Student: The target is a PilZ domain-containing protein from Idiomarinaceae.

Target sequence: MLESNDNRNFMRMSINADAKVTFHKSGETQSFNAVCLDLSAEGLSLKVPVELEKGQQLTAEVVSAGGVPSLKATAEVVHSQRLEDNSGDYILGCRIISMD

Starting binder sequence: NATKDFKRLIKKAQKKGPITAKELLKIIRKVLKNNPEISKKEQREVLNEIKKEAKKQSSDDTLAIYIIFTKFLWKIEKKKKNQ

This is the structural model for those sequences.
Amino acid sequence: MLESNDNRNFMRMSINADAKVTFHKSGETQSFNAVCLDLSAEGLSLKVPVELEKGQQLTAEVVSAGGVPSLKATAEVVHSQRLEDNSGDYILGCRIISMD
Amino acid sequence: NATKDFKRLIKKAQKKGPITAKELLKIIRKVLKNNPEISKKEQREVLNEIKKEAKKQSSDDTLAIYIIFTKFLWKIEKKKKNQ
């Protein structure tokens, strides 16, 4: 079975979990739903519907489907890549600054 | 180190197909065994936390266990940086 084009670079993800992202910009706190594609003690990858710039700090809360333990991390965007499909989504690579 | 071991073993297991909770637990035990800087007390604590979560019969036990162990490894790495 051949893997699709979706499996080449970022479809090596360990998880595919719902996440809530919160960030502060221009005096306002904004949030949106996202998907955590990869998660480790060092960093996380997020599929998001909003472009965030390199250096932007965010809080990500990764939640299991049952609402059981969550991981809440403060992270910094280290790179962003727009998906070349028509989704309008981005892949954010983030390093973890702290974890609750 | 334990974080690198975990990442490597997870990636290796994913090549064989979806990872079950049973397979994830096997990987976790192997990481703990291979990394003696993690004390027996710390190992007992994280394994007890994982057992408590498994008893809740969550529909996504694999992700819950993954989250618990990832948070544990972050704490271990934080201790190393403070030394």

Tutor: Every structure and binding outcome here is a prediction, with no experimental measurement behind it.

Student: Consider Thr70 to Ser with Leu73 to Asp, in the binder's fourth helix. Thr70 rests on the target's Leu39, Ser40 and Leu71, while Leu73 grazes its Ala41. Does this raise, lower or preserve predicted binding?

Tutor: It lowers it sharply, leaving no reliable bound structure. Serine gives up a methyl group facing the target's leucines, and aspartate puts charge in place of a hydrophobic side chain. Either could be responsible.

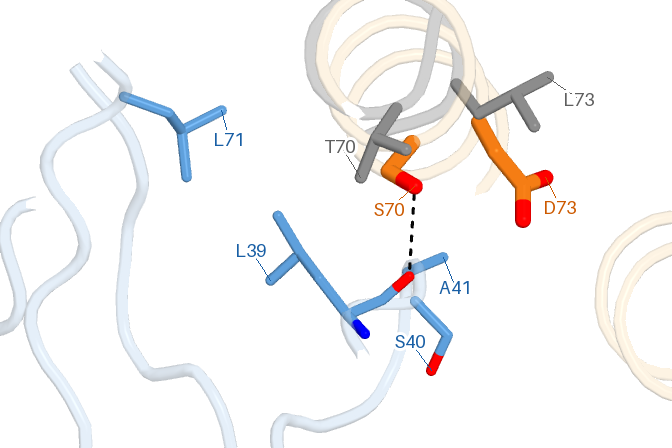
Thr70 to Ser and Leu73 to Asp near target Leu39, Ser40, Ala41 and Leu71, with old side chains gray, new ones orange and target residues blue. These views use one predicted model apiece and draw its polar contacts as dashes; the text follows the consensus of the predictions, so the two can differ.

Student: In the first helix, Gln14 hydrogen-bonds to the backbone of target Met13 and Ser14. In the fourth, Trp74 lies against target Ala41, Ile96, Ser98 and Met99. Can Gln14 to Tyr with Trp74 to Tyr out-bind the starting design?

Tutor: Yes, it is predicted to, and it becomes the running best. Tyr14 trades those hydrogen bonds for packing against the same residues. Tyr74 loses Ile96 but gains a hydrogen bond to the Met99 backbone, probably through its hydroxyl. Either tyrosine may supply the gain.

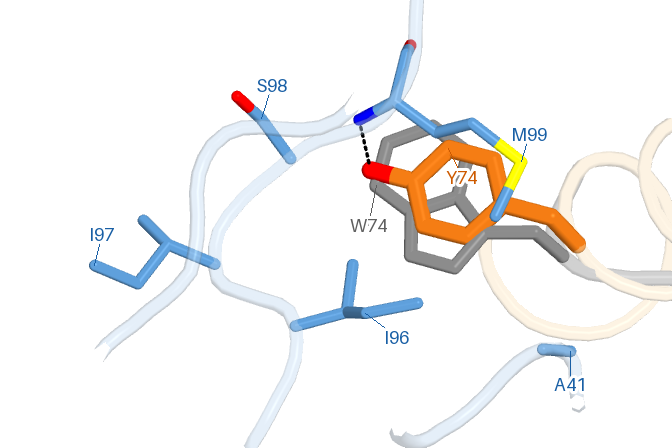
Trp74 to Tyr beside target Ala41, Ile96, Ser98 and Met99.

Student: What is the expected outcome of Asp60 to Glu with Ile68 to Val? Asp60, in a loop, hydrogen-bonds to the backbone of target Ala65, and Ile68 touches target Pro69.

Tutor: Probably unchanged binding, so neither is kept. Glu60 finds no lasting contact, Val68 still reaches Pro69, and binder Ile67 adds target Val63 and Ser64. The loop's hydrogen bond seems dispensable.

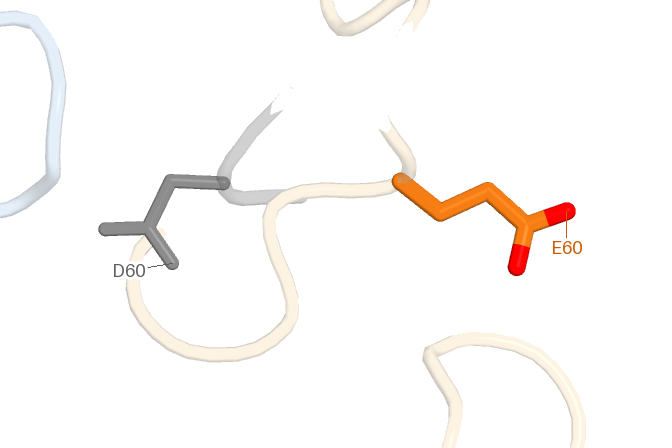
Asp60 to Glu, with the old binder overlaid on the new pose and no target residue near enough to draw.

Student: Glu53, in the third helix, leans on target Pro69. Estimate whether Glu53 to Val improves, impairs or maintains binding.

Tutor: It likely maintains predicted binding, and is not adopted. Valine only brushes Pro69, while small contacts appear elsewhere, including a hydrogen bond from binder Gln57 to the backbone of target Val68. The glutamate's charge appears unnecessary.

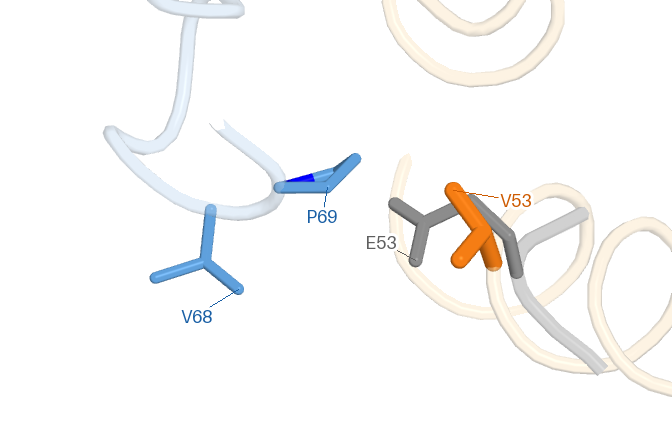
Glu53 to Val near target Val68 and Pro69.

Student: Consider Glu53 to Asp with Tyr74 to Leu. Glu53 meets target Pro69, and Tyr74 touches target Ala41, Ser98 and Met99, with that backbone hydrogen bond. What happens to predicted binding?

Tutor: It falls steeply, and no convincing complex forms. Since position 53 tolerates valine, the likelier cause is Leu74, which has neither an aromatic ring nor a polar tip.

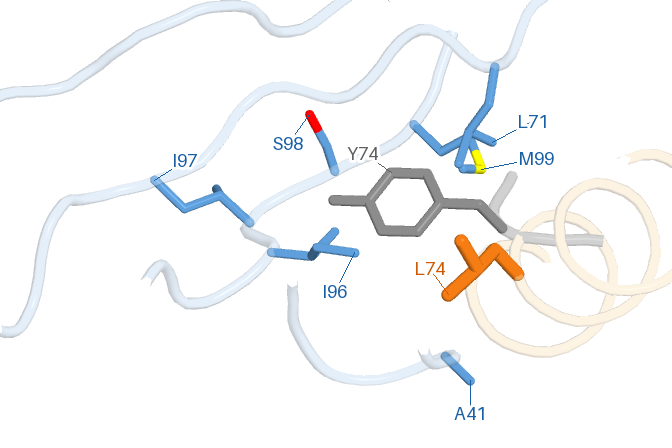
Tyr74 to Leu near target Ala41, Ile96, Ser98 and Met99.

Student: Can Ile68 to Lys with Tyr74 to Met out-bind the running best? They replace the side chains against target Pro69 and target Met99, respectively.

Tutor: No, it is predicted to fall far short, with no dependable placement on the target. Lysine brings charge to a nonpolar contact, and flexible methionine cannot reproduce tyrosine's hydrogen bond. Both might contribute.

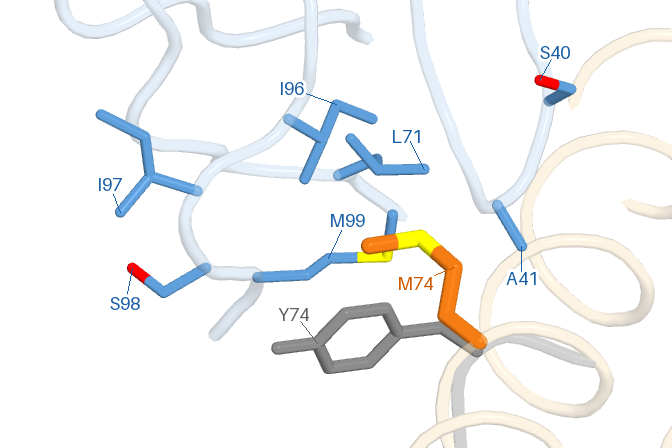
Tyr74 to Met, overlaid on the earlier pose, near target Ala41, Ile96, Ser98 and Met99.

Student: Lys7, in the first helix, makes only glancing contact with target Asp38 in the running best. What is the expected outcome of Lys7 to His?

Tutor: Probably improved binding, and this mutant becomes the running best. His7 hydrogen-bonds to Asp38 and sits against both it and target Ser40. Binder Lys4 and Lys11 also gain salt bridges to target Glu42 and Asp38, respectively. The compact polar ring may seat the helix so that its neighbors reach those acids.

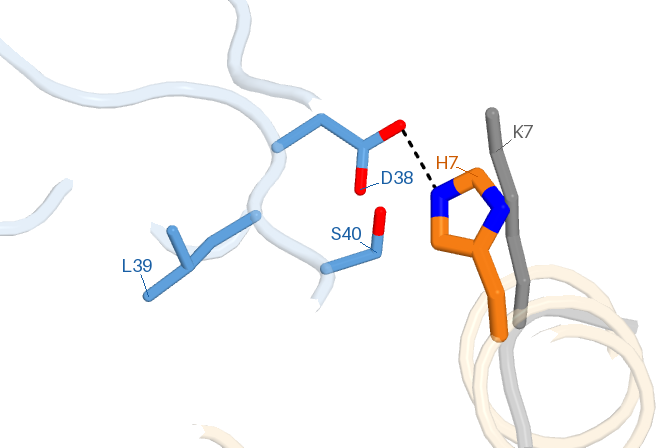
Lys7 to His beside target Asp38, Leu39 and Ser40.

Student: Estimate the effect of His7 to Glu with Leu73 to Val. His7 holds target Asp38 and Ser40, and Leu73 skims target Ala41.

Tutor: It likely impairs predicted binding, so the pair is dropped. Glu7 hydrogen-bonds to Ser40 but lies near the negative charge of target Glu42, and binder Lys11 loses its salt bridge. Val73 skims Ala41 as leucine does, so repulsion at this acidic patch is the more plausible cause.

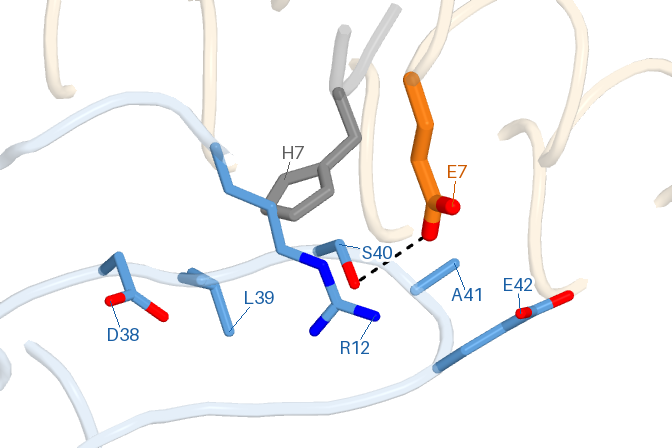
His7 to Glu near target Asp38, Ser40 and Glu42.

Student: Consider Thr70 to Leu with Tyr74 to Phe. Thr70 contacts target Leu39, Ser40 and Leu71, while Tyr74 lies on target Ser98 and Met99 and bonds to the latter's backbone. Does predicted binding rise, fall or hold?

Tutor: It falls a long way. Phe74 keeps the packing but loses the hydrogen bond, and Leu70 exchanges target Leu71 for Ala41. Binder Thr3 and Lys4 also lose their hold on target Glu42. The missing hydroxyl, extra bulk at 70, or both may be to blame.

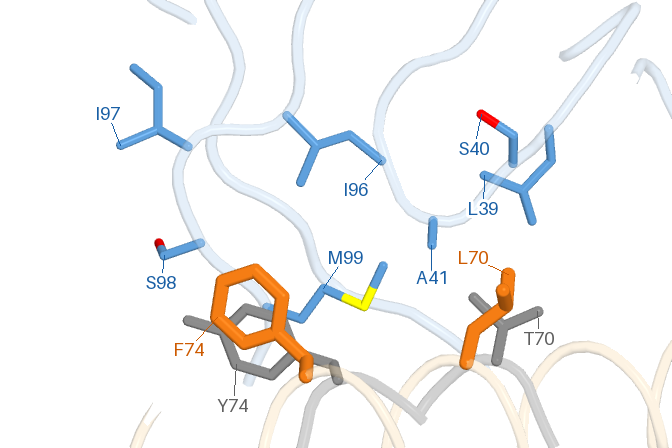
Thr70 to Leu and Tyr74 to Phe near target Leu39, Ser40, Ala41, Ser98 and Met99.

Student: Asn1, at the binder's tip, has no consistent partner, unlike Tyr74 on target Ser98 and Met99. Can Asn1 to Ile with Tyr74 to Met out-bind the running best?

Tutor: No, it is predicted to be far weaker, with no credible bound arrangement. Because Asn1 lies off the interface, this points toward Met74. Position 74 seems to favor an aromatic ring bearing a hydrogen-bond donor, as tryptophan and tyrosine both do.

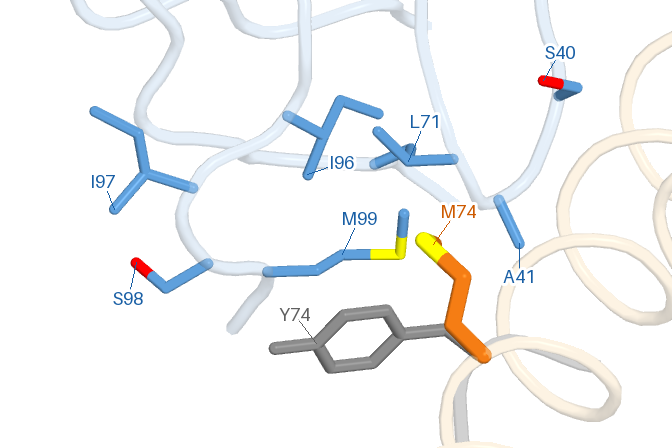
Tyr74 to Met, superimposed on the earlier pose, near target Ile96, Ile97, Ser98 and Met99.

Student: What is the expected outcome of Glu53 to Trp with Gln57 to Phe? Glu53 now just brushes target Val68 and Pro69, and Gln57, in a loop, has no steady contact.

Tutor: Probably unchanged binding, so the running best stands. Trp53 rests on Pro69 and hydrogen-bonds to the Val68 backbone, while Phe57 grazes Val68. These new contacts bring no evident gain, perhaps because they lie at the interface's edge.

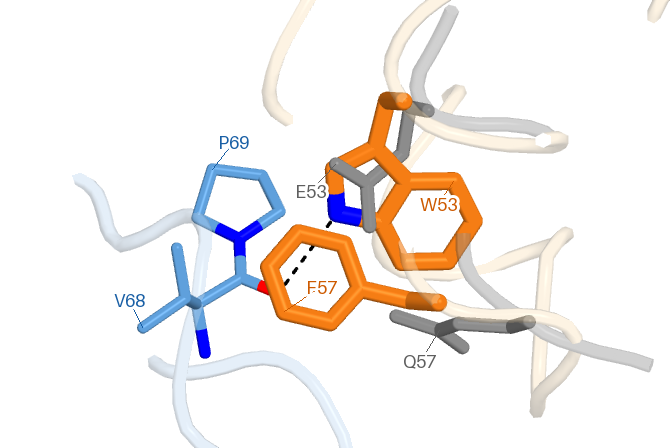
Glu53 to Trp and Gln57 to Phe beside target Val68 and Pro69.

Student: Estimate the effect of His7 to Gln with Ala64 to Val. His7 hydrogen-bonds to target Asp38 and touches Ser40, and Ala64 sits against target Pro69.

Tutor: It likely impairs predicted binding severely. Gln7 keeps only Ser40, and binder Lys4 loses its salt bridge to target Glu42. Val64 still touches Pro69, though it could crowd it. The result fits a role for histidine's bond to Asp38 without isolating it.

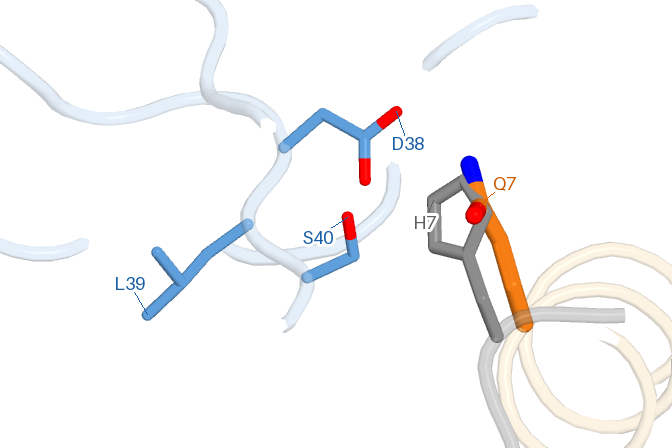
His7 to Gln beside target Asp38, Leu39 and Ser40.

Student: Consider Ile19 to Leu with Lys71 to Phe. Ile19 is in a loop with no stable target contact. Lys71 lies along target Leu71 and Met99 and hydrogen-bonds to the backbone of target Ser70. Is predicted binding raised, lowered or preserved?

Tutor: It is greatly lowered, and the binder finds no trustworthy position. Phenylalanine cannot donate that hydrogen bond and is broader than lysine's chain. That is the likelier explanation, though Leu19 could affect the binder's fold.

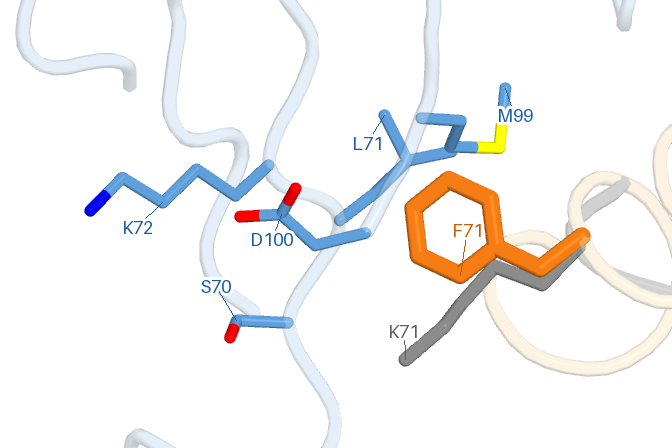
Lys71 to Phe, overlaid on the earlier pose, near target Ser70, Leu71 and Met99.

Student: Can Glu53 to Phe with Ile68 to Val out-bind the running best? Glu53 lightly touches target Val68 and Pro69, and Ile68 rests on that proline.

Tutor: No, they tie in the predictions, and neither change is kept. Both new side chains contact Pro69. Position 53 again looks indifferent to size, and 68 seems able to spare a carbon.

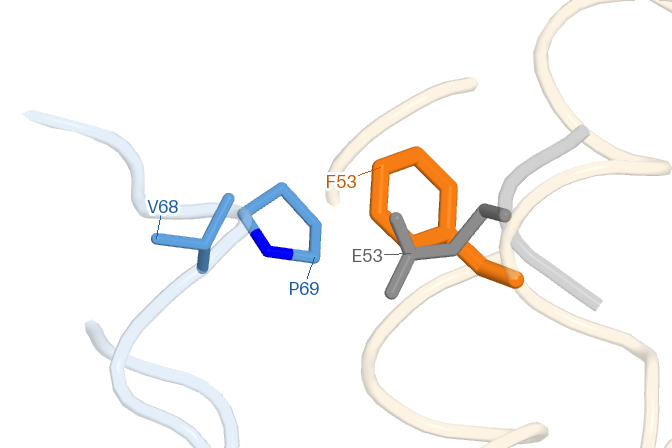
Glu53 to Phe beside target Val68 and Pro69.

Student: What is the expected outcome of Leu63 to His with Thr70 to Val? In the fourth helix, Leu63 touches target Ala17 and Ser64, and Thr70 touches target Leu39, Ser40 and Leu71.

Tutor: Probably improved binding, and both changes join the running best. Each keeps its contacts, and His63 adds a hydrogen bond to the backbone of target Ile15. Valine has threonine's shape with a methyl replacing the hydroxyl, which should suit the flanking leucines. Their separate contributions are unknown.

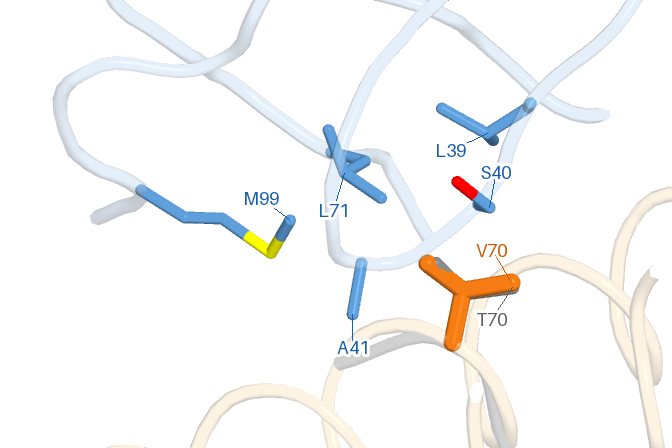
Thr70 to Val among target Leu39, Ser40, Ala41, Leu71 and Met99.

Student: Val70 nestles against target Leu39, Ser40 and Leu71. Estimate whether Val70 to Phe improves, impairs or maintains binding.

Tutor: It likely impairs it heavily, with no well-defined complex predicted. As the only change, phenylalanine accounts for the loss. Its ring is probably too large for the space.

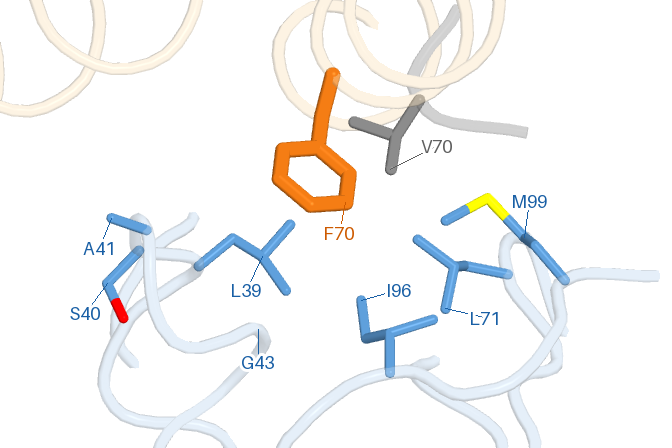
Val70 to Phe near target Leu39, Ser40, Ala41 and Leu71.

Student: Consider Val70 to Trp, replacing the same contacts with target Leu39, Ser40 and Leu71. Does that raise, lower or preserve predicted binding?

Tutor: It lowers it drastically, again without a reliable bound structure. Tryptophan is larger still and would plausibly push the helix off the target. Fit appears to matter more here than hydrophobicity alone.

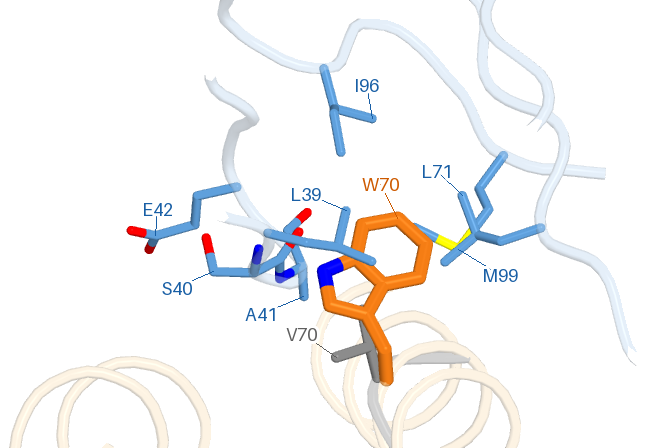
Val70 to Trp, overlaid on the earlier pose, near target Leu39, Ser40, Ala41 and Leu71.

Student: Ile67 contacts target Val62, Val63, Ser64, Pro69, Ser70 and Leu71. Binder Lys71 bonds to the Ser70 backbone and lies along target Leu71 and Met99. Can Ile67 to Val with Lys71 to Leu out-bind the running best?

Tutor: No, it is predicted to fall far short, with no convincing docked position. Valine may underfill a well-packed site, and leucine, like phenylalanine, lacks lysine's hydrogen-bonding tip. The effects cannot be separated.

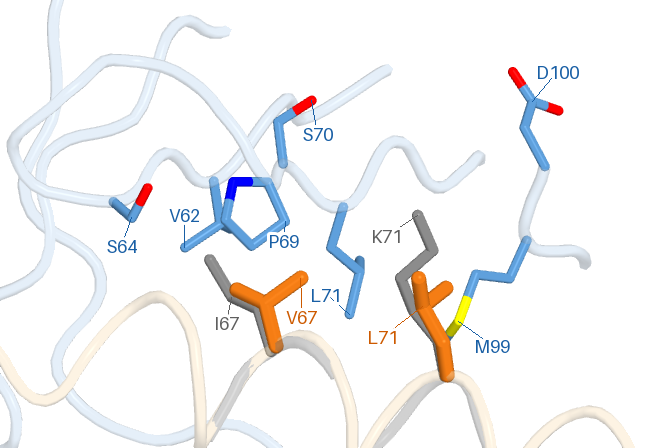
Ile67 to Val and Lys71 to Leu, overlaid on the earlier pose, near target Val62, Pro69, Ser70, Leu71 and Met99.

Student: Which design is best overall?

Tutor: The one carrying Lys7 to His, Gln14 to Tyr, Leu63 to His, Thr70 to Val and Trp74 to Tyr. It is predicted to bind far better than the start, with a confidently modelled interface.

Its sequence: NATKDFHRLIKKAYKKGPITAKELLKIIRKVLKNNPEISKKEQREVLNEIKKEAKKQSSDDTHAIYIIFVKFLYKIEKKKKNQ

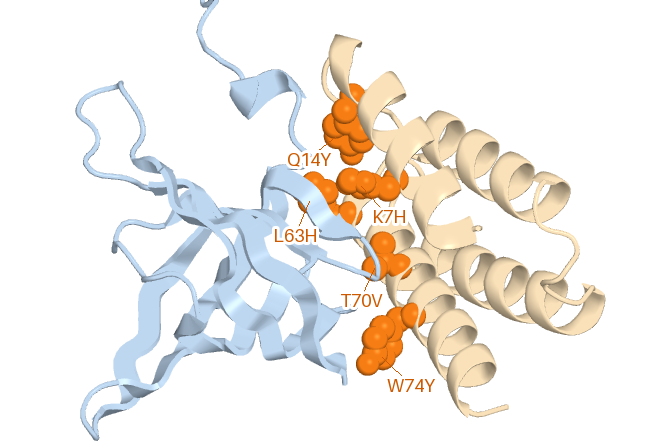
The whole final complex, with the target pale blue, the binder pale orange and side chains that differ from the start as orange spheres.

Student: What does this target want from a binder?

Tutor: The predictions favor a fourth helix that combines close packing with hydrogen bonds to the target's backbone. Binder Ile67 and a small, branched residue at 70 cover the hydrophobic patch around target Leu71. Around them, binder His63, Tyr66, Lys71 and Tyr74 bond to the backbone of target Ile15, Leu39, Ser70 and Met99, respectively, though Tyr66 is never varied.

On the first helix, they favor His7 against target Asp38, with Lys4 and Lys11 pairing with the target's acids and Tyr14 lying over target Met13 to Ile15. Binder positions 53, 57 and 60 seem to offer little gain.

The clearest thing to avoid is a large aromatic at 70. On evidence from paired changes, the predictions also disfavor negative charge at 7 and side chains at 71 or 74 that cannot donate a hydrogen bond.